# Side-chain changes in a nanobody against a Caulobacter plasmid stabilization protein

The surface covered by this nanobody was mostly helical, with a stretch of strand alongside it, and it mixed exposed hydrophobic side chains with acidic and basic ones. It belongs to a plasmid stabilization protein from Caulobacter, of which the sequence here may be a single domain. None of the nanobodies was made or assayed, so every structure and binding effect described is a prediction.

Target sequence: MRVRLAATARRDVLRLADFLQERNPAAAKRAMDAIEAGLLSLSEMAERGYRARLGSMRQLFVPFGRAGYVMQYLVDEGEVVVLRIIHALEDR

Starting nanobody: QVQLQESGGGLVQAGGSLRLSCAASGSKISTNPVTWYRQAPGKQREWVATMFKRGVTLYASSVEGRFTLSRDNAKNTVYLQMNSLKPEDTAVYYCNLLTTEPVYWGQGTQVTVSS

The two are predicted to dock like this:
Amino acid sequence: MRVRLAATARRDVLRLADFLQERNPAAAKRAMDAIEAGLLSLSEMAERGYRARLGSMRQLFVPFGRAGYVMQYLVDEGEVVVLRIIHALEDR
Amino acid sequence: QVQLQESGGGLVQAGGSLRLSCAASGSKISTNPVTWYRQAPGKQREWVATMFKRGVTLYASSVEGRFTLSRDNAKNTVYLQMNSLKPEDTAVYYCNLLTTEPVYWGQGTQVTVSS
Repeated sequence: MRVRLAATARRDVLRLADFLQERNPAAAKRAMDAIEAGLLSLSEMAERGYRARLGSMRQLFVPFGRAGYVMQYLVDEGEVVVLRIIHALEDR
Repeated sequence: QVQLQESGGGLVQAGGSLRLSCAASGSKISTNPVTWYRQAPGKQREWVATMFKRGVTLYASSVEGRFTLSRDNAKNTVYLQMNSLKPEDTAVYYCNLLTTEPVYWGQGTQVTVSS
């Protein structure tokens, strides 16, 4: 099962990277590493047959620093589609 | 200091293929995300694709299925294989590494796709 980012999630990655690279390049690198770890975690769960309800939005928390990131995703026709990647303090 | 050099651009007919190279020095591609951007005349620079250090790849929707990232860690080089090229792919292509050191944009490599 493959993991794909929707256009919104791809923009989130760029926004987070650009913001951090200007202010703290080391943090930008670590944030991108954390995002990759989250994507690999979703891929591993999908390969092991972990099932989510079709059409329901789910969240994966990815630890980073004192807060982290939330990946909002759904399962659609045999793939995991990541919809948003949001800093945990920005969520809700 | 990290240095990046893009190469492999050129003039190609629509439907053709090109392979771009991003050769790095001063930092390893195996430990840094590598991102490709492009800029067409009169337009803002846009993201094309990213290869993460563990090999996860992401592509802009406009190029997904046509462009493929790969790398050669021994040569410290990332490649962008561009297939089924369209006139709208015409742009200067740039690569960049996210690193803890300052990185300067190079001159890029021109890709021109004729109809």

Residues are numbered sequentially along each chain, without an antibody numbering scheme. At the start, the binder's CDR2 loop lay across the target's Met32, Asp33, Glu36 and Leu40 and reached its Leu5. CDR1 hydrogen-bonded to target Lys29, CDR3 met target Gln21, Ala26 and Met32, and framework Trp47 rested against target Arg10 and Leu14. Each candidate was built from, and compared with, the best design up to that point, called the working design.

## F52S and T100S

F52S in CDR2 and T100S in CDR3 together gave a poorer predicted binder. Phe52 had covered target Met32 and Glu36, and Thr100 had touched target Ala26. The candidate could not be placed reliably on the target. Both serines removed nonpolar surface, a plausible cost, but their effects could not be separated.

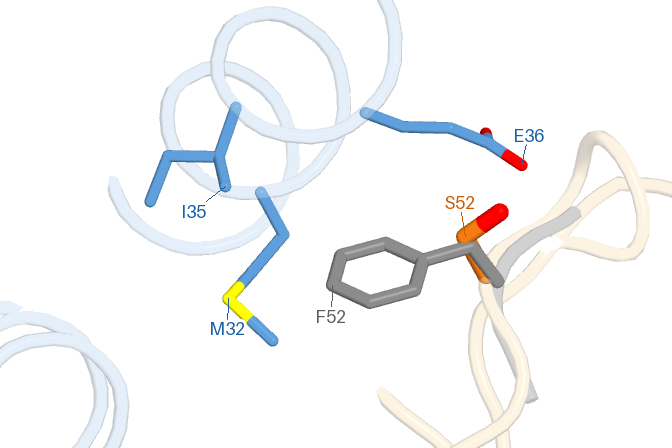
F52S, overlaid on the earlier pose, with the old side chain in gray, the new one in orange and target Met32, Ile35 and Glu36 in blue. Each close-up shows one of several predicted models, with close polar atoms joined by dashes; some don't hold up in repeat predictions, and the text doesn't count them.

## L58N and T100W

With L58N in CDR2 and T100W in CDR3, predicted affinity decreased. The model found no dependable binding arrangement. Asparagine put a polar amide where Leu58 had met target Leu5, and tryptophan added considerable bulk beside target Ala26. Either could have been responsible.

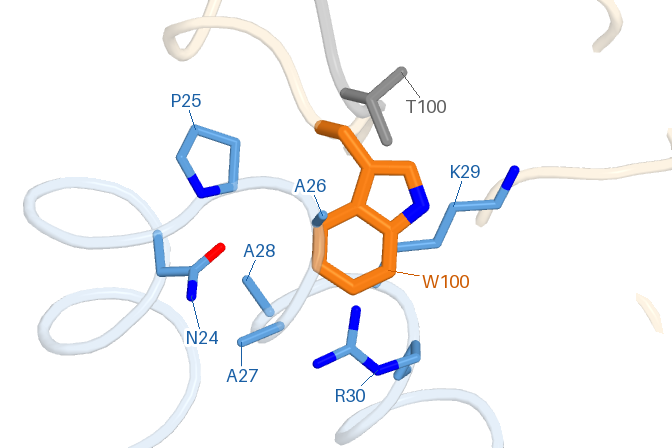
T100W, overlaid on the earlier pose, near target Asn24 through Arg30.

## T100E

T100E alone was predicted to stabilize the complex. Glu100 kept the contact with target Ala26, and binder Leu98 gained one with target Ala28. However, binder Asn32 lost its hydrogen bond to target Lys29, and binder Lys53 came close to that same positive charge. An acid may suit the neighborhood of target Lys29 and Arg30, although no salt bridge appeared at this stage. Glu100 entered the working design.

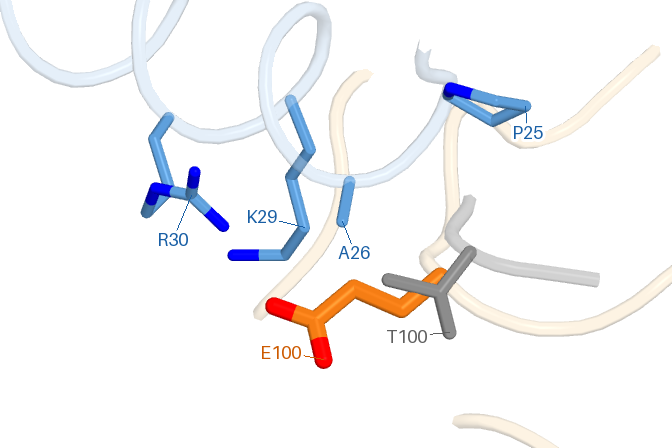
T100E beside target Pro25, Ala26, Lys29 and Arg30.

## V56F

The CDR2 change V56F was expected to enhance affinity. Valine had touched target Glu36 and Leu40. Phenylalanine gave up Leu40 but reached Leu5 and Leu39, while keeping both the contact and the backbone hydrogen bond with Glu36. The larger ring probably helped by bridging hydrophobic side chains on the target's strand and helix. The change was kept.

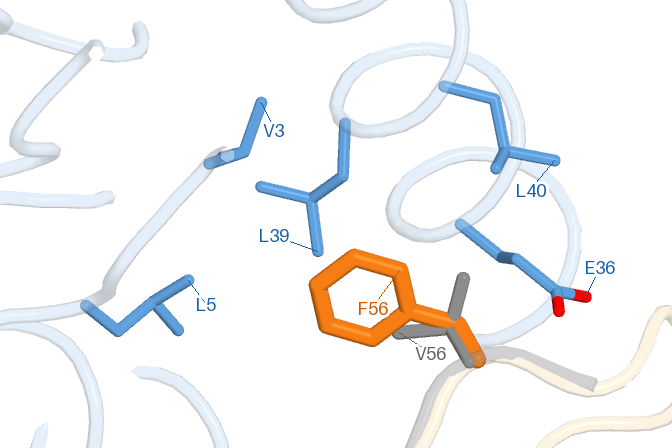
V56F among target Val3, Leu5, Glu36, Leu39 and Leu40.

## T99Y

T99Y in CDR3 made the candidate far less likely to bind, by the model. Thr99 had only grazed target Pro25 and Ala26, yet with tyrosine no reliable complex emerged. The ring may have crowded the interface or distorted the loop, so light contact need not mean spare room.

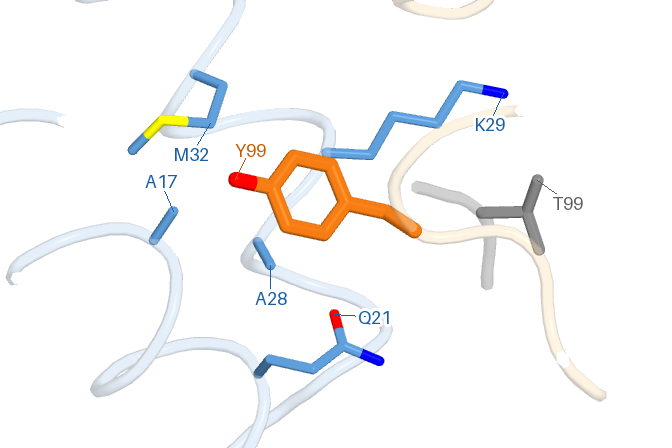
T99Y with target Ala17, Gln21, Ala28, Lys29 and Met32.

## R54L

Predicted affinity increased with R54L in CDR2. Like arginine, leucine lay against target Glu36 and Leu40 and made a backbone hydrogen bond to Glu36. Arginine had formed no salt bridge there, so an uncharged side chain may simply have suited Leu40 better.

CDR3 contacts also shifted. Binder Asn96 gained a hydrogen bond to target Gln21, Glu100 gained a backbone bond with target Ala26, and Leu98 traded target Gln21 and Met32 for Pro25. Leu54 was carried forward.

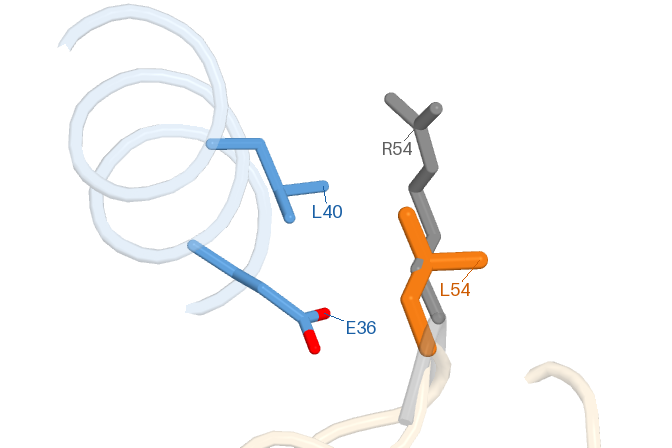
R54L next to target Glu36 and Leu40.

## N32S and F52L

Combining N32S in CDR1 with F52L in CDR2 was predicted to destabilize the complex greatly. Serine scarcely reached target Lys29, which Asn32 had leaned against. Leucine kept target Glu36 but lost the contact Phe52 had made with Met32. Binder Tyr37 and Asn96 also lost their hydrogen bonds to target Gln21. Both smaller side chains covered less of the helix, and neither could be blamed alone.

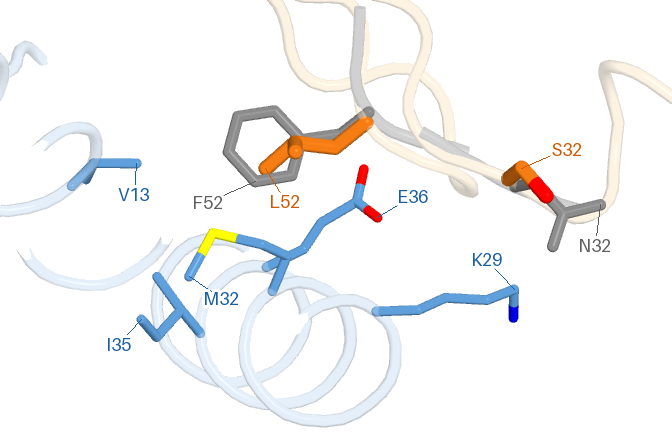
F52L and N32S with target Val13, Lys29, Met32, Ile35 and Glu36.

## N32I

N32I yielded a much poorer predicted binder. Asn32 had rested against target Lys29, whereas the isoleucine candidate had no trustworthy placement. A branched hydrocarbon may fit badly beside that charged residue, or CDR1 may need asparagine to hold its shape.

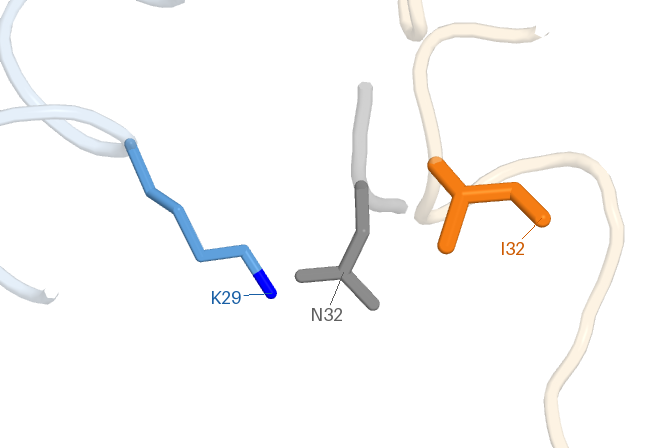
N32I beside target Lys29.

## T31Y and L54R

T31Y in CDR1, paired with the reversion L54R, was expected to reduce affinity. Tyr31 kept the backbone hydrogen bond to target Lys29, and Arg54 made the same contacts as leucine with target Glu36 and Leu40. Elsewhere, the hydrogen bonds to target Gln21 disappeared. The result agreed with the earlier preference for leucine, though tyrosine may have contributed.

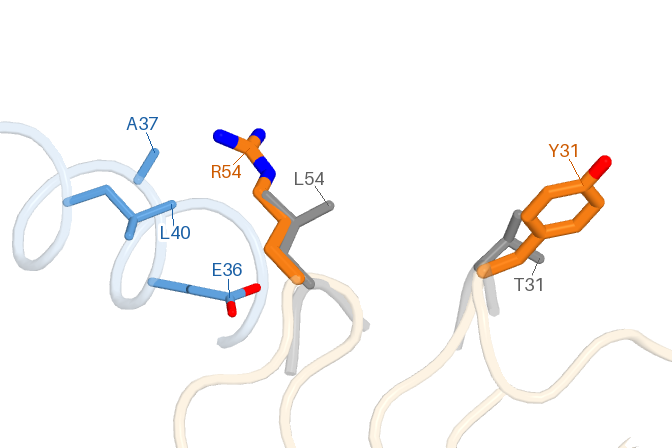
L54R, from the candidate also carrying T31Y, near target Glu36, Ala37 and Leu40.

## I29V

Predicted affinity fell with I29V in CDR1. Neither side chain made lasting contact with the target, but the binder's CDR3 lost its hydrogen bonds to target Gln21 and Ala26 and its contact with Pro25. The effect was presumably indirect, perhaps because isoleucine supported the arrangement of the loops.

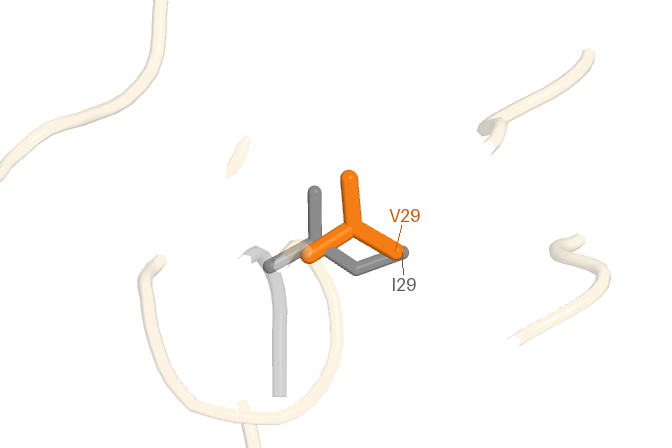
I29V, with no target residue near enough to draw.

## P33N and E100I

P33N in CDR1 and E100I in CDR3 were together expected to reduce affinity sharply. Pro33 had touched target Lys29, while Glu100 had touched Ala26 and Lys29 and shared a backbone hydrogen bond with Ala26. The model could not settle on a complex. Losing proline's rigidity, losing an acid near basic target residues, or both might explain this.

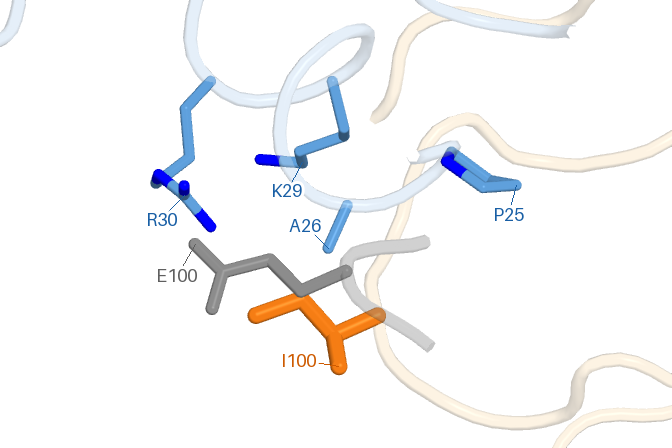
E100I near target Pro25, Ala26, Lys29 and Arg30.

## K28T

K28T in CDR1 left predicted affinity essentially unchanged. Neither residue engaged the target steadily, which fitted a tolerant position outside the interface. Binder Tyr59 gained a backbone hydrogen bond to target Arg10 without evident benefit, and the working design kept Lys28.

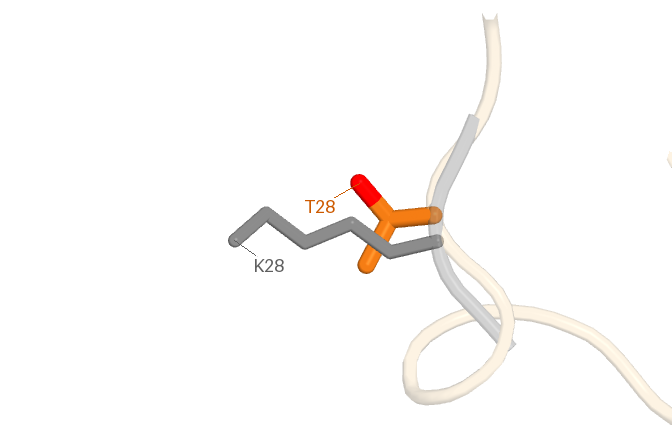
K28T, with no target residue within drawing range.

## T31I

With T31I in CDR1, the nanobody was less likely to bind, by the model. The backbone hydrogen bond to target Lys29 survived, and binder Phe56 reached target Val3. As in the Tyr31 candidate, however, the bonds to target Gln21 and the contact between binder Leu98 and target Pro25 were lost. The local contacts did not explain why threonine did better.

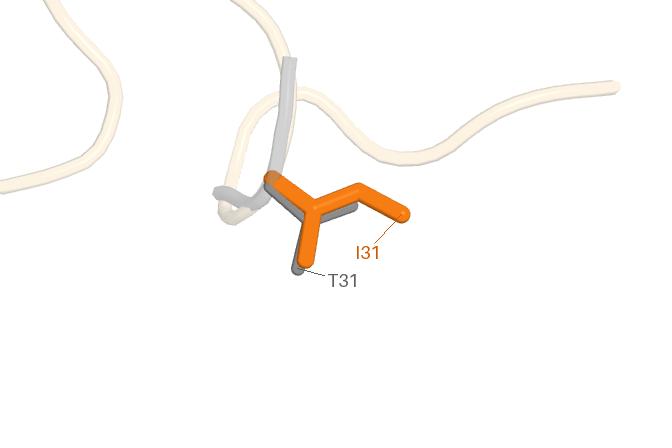
T31I, with no target residue close enough to be shown.

## L58F and P102G

L58F in CDR2 and P102G in CDR3 produced a better predicted binder. Phe58 met target Leu5, Arg10 and Val13, as leucine had by then, and Gly102, like proline, only brushed target Pro25. Hydrophobic contact spread elsewhere: binder Pro33 reached target Met32, Phe52 reached Ile35, and Phe56 reached Val3. The Gln21 hydrogen bonds were lost, as was the contact between binder Asn32 and target Lys29.

The ring may have filled its site more fully, or glycine may have let CDR3 relax. Neither was tried alone, and both joined the working design.

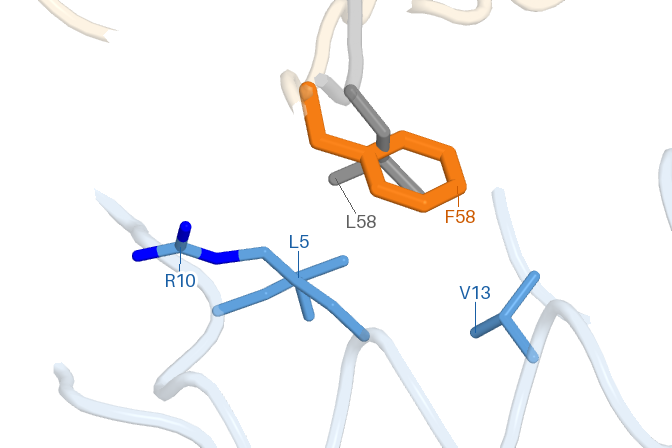
L58F against target Leu5, Arg10 and Val13.

## N96P

N96P in CDR3 was predicted to destabilize the complex. Asn96 now touched target Gln21 only lightly, and proline made no steady contact. With so little interface lost, a likelier cause was proline's restricted backbone and missing amide hydrogen at the base of the loop.

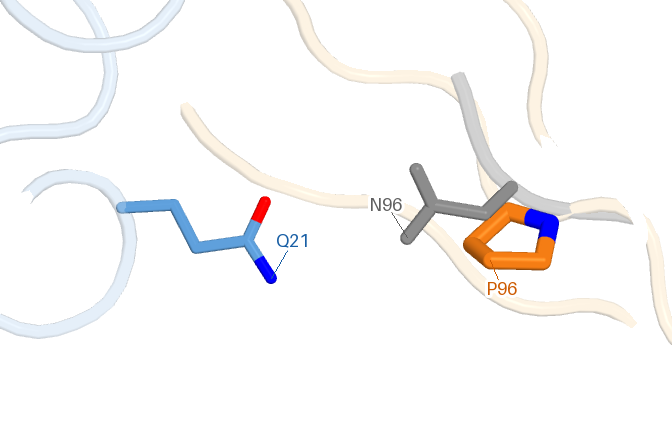
N96P near target Gln21.

## F52E and T99V

Predicted affinity dropped steeply when F52E in CDR2 was combined with T99V in CDR3. Glu52 hydrogen-bonded to the backbone of target Asp33, but it lost Ile35 and brought a negative charge close to Asp33 and Glu36. Val99, like threonine, remained peripheral. The binder shifted, with Phe56 leaving target Val3 and Leu5, and Phe58 leaving target Arg10. Charge repulsion was a plausible cause, though a share for valine could not be excluded.

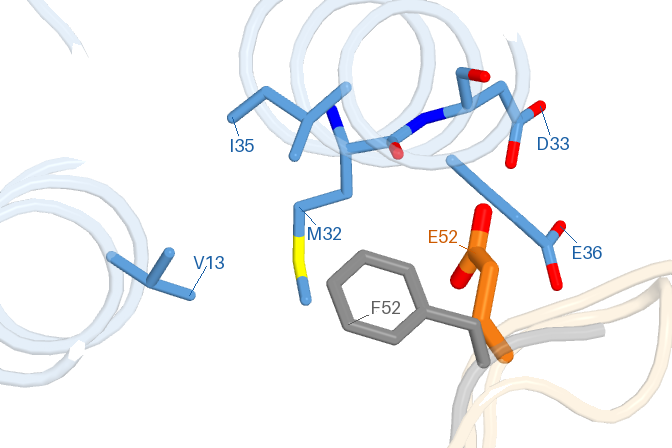
F52E among target Val13, Met32, Asp33, Ile35 and Glu36.

## G102R

G102R in CDR3 gave about as good a predicted binder as the working design. Arginine, like glycine, merely skimmed target Pro25. Hydrogen bonds to target Gln21 and Ala26 returned elsewhere, while binder Pro33 lost target Lys29. The position evidently had room for a long side chain, but Gly102 stayed.

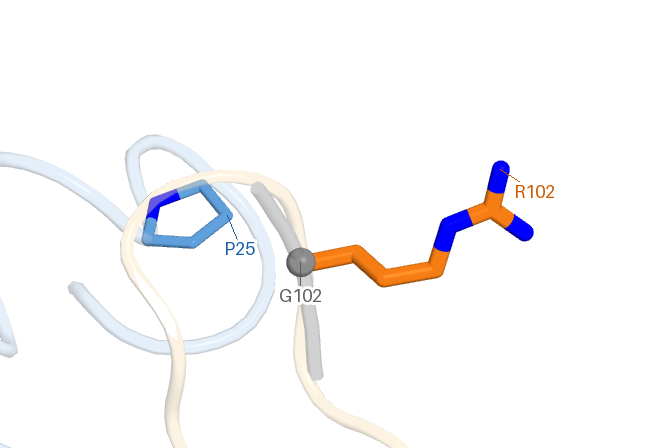
G102R beside target Pro25.

## F56P and G102K

F56P in CDR2 with G102K in CDR3 was expected to reduce affinity. Proline still touched target Glu36 but lost Val3, Leu5 and Leu39, and it could not donate a backbone hydrogen bond. Binder Lys53 and Gly55 also lost their backbone bonds to Glu36, and Glu100 lost a salt bridge it had by now formed with target Arg30. Lys102 hardly met target Pro25. Because arginine had been tolerated at that position, Pro56 was the likelier cause.

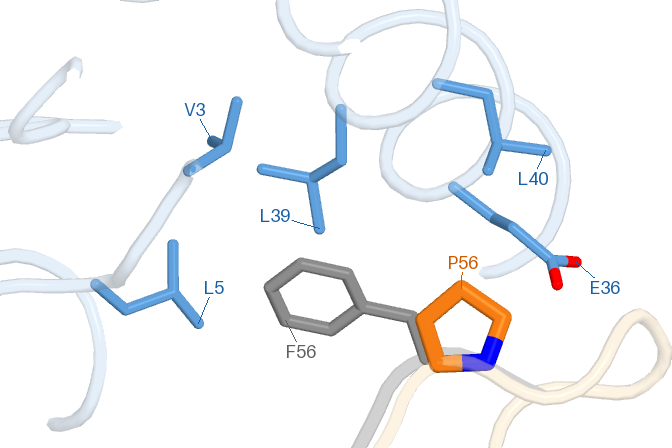
F56P with target Val3, Leu5, Glu36, Leu39 and Leu40.

## L54Y

L54Y in CDR2 was predicted to leave the complex about as stable as before. Tyrosine preserved the contacts with target Glu36 and Leu40 and the backbone hydrogen bond to Glu36. Binder Glu100 exchanged its salt bridge to target Arg30 for contact with Lys29. Position 54 seemed to accept either uncharged side chain, and leucine was retained.

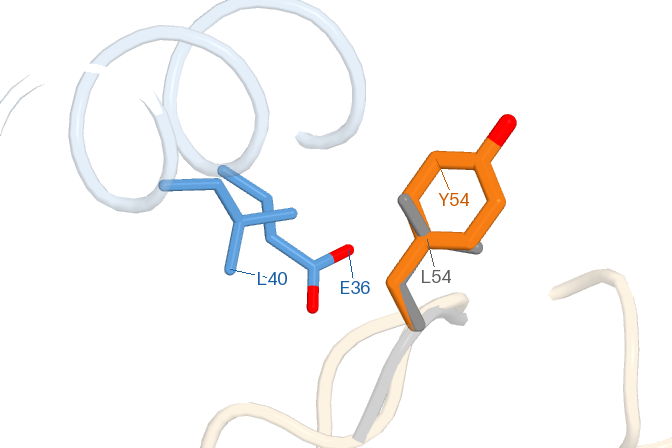
L54Y against target Glu36 and Leu40.

## The resulting design

The best design overall carried R54L, V56F, L58F, T100E and P102G. It was a far better predicted binder than the starting nanobody, and its interface was modelled with confidence.

Final nanobody: QVQLQESGGGLVQAGGSLRLSCAASGSKISTNPVTWYRQAPGKQREWVATMFKLGFTFYASSVEGRFTLSRDNAKNTVYLQMNSLKPEDTAVYYCNLLTEEGVYWGQGTQVTVSS

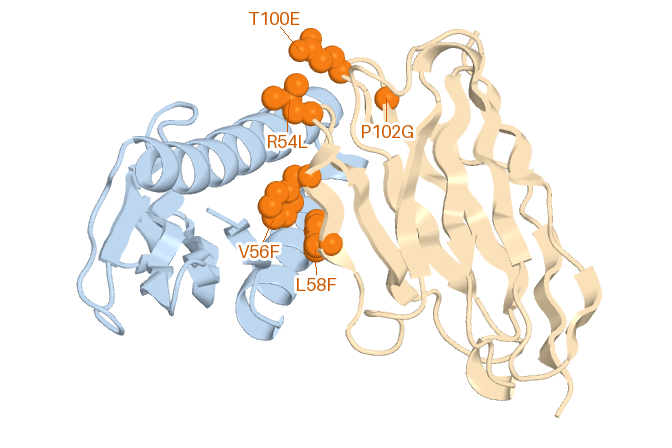
The whole final complex, with the target in pale blue, the binder in pale orange and the side chains that differ from the start as orange spheres.

## What this target wants from a binder

The predictions favored a large hydrophobic CDR2 face. Binder Phe52 covered target Met32 and Ile35, Phe56 spanned Val3, Leu5 and Leu39, and Phe58 met Leu5, Arg10 and Val13, although its benefit was seen only together with Gly102. Beside target Leu40, leucine did better than arginine at position 54, and tyrosine matched leucine. The backbone of binder residues 53 to 56 held target Glu36 through hydrogen bonds, and framework Trp47 covered target Arg10 and Leu14.

Around this core, the model favored complementary charges: binder Lys53 with target Asp33, Glu64 with Arg10, and Glu100 with Arg30. CDR3 also rested Leu98 against target Pro25, Ala28 and Lys29, and Val103 against Gln21. Hydrogen bonds to Gln21 came and went and appeared dispensable.

The predictions argued for keeping binder Ile29, Thr31 and Asn32, and for avoiding proline at 96 and a bulky ring at 99. Paired changes gave less certain warnings against smaller or acidic residues at 52, proline at 56, asparagine at 33 or 58, and replacing Glu100 with isoleucine. Positions 28 and 102 appeared the most tolerant of changes in charge.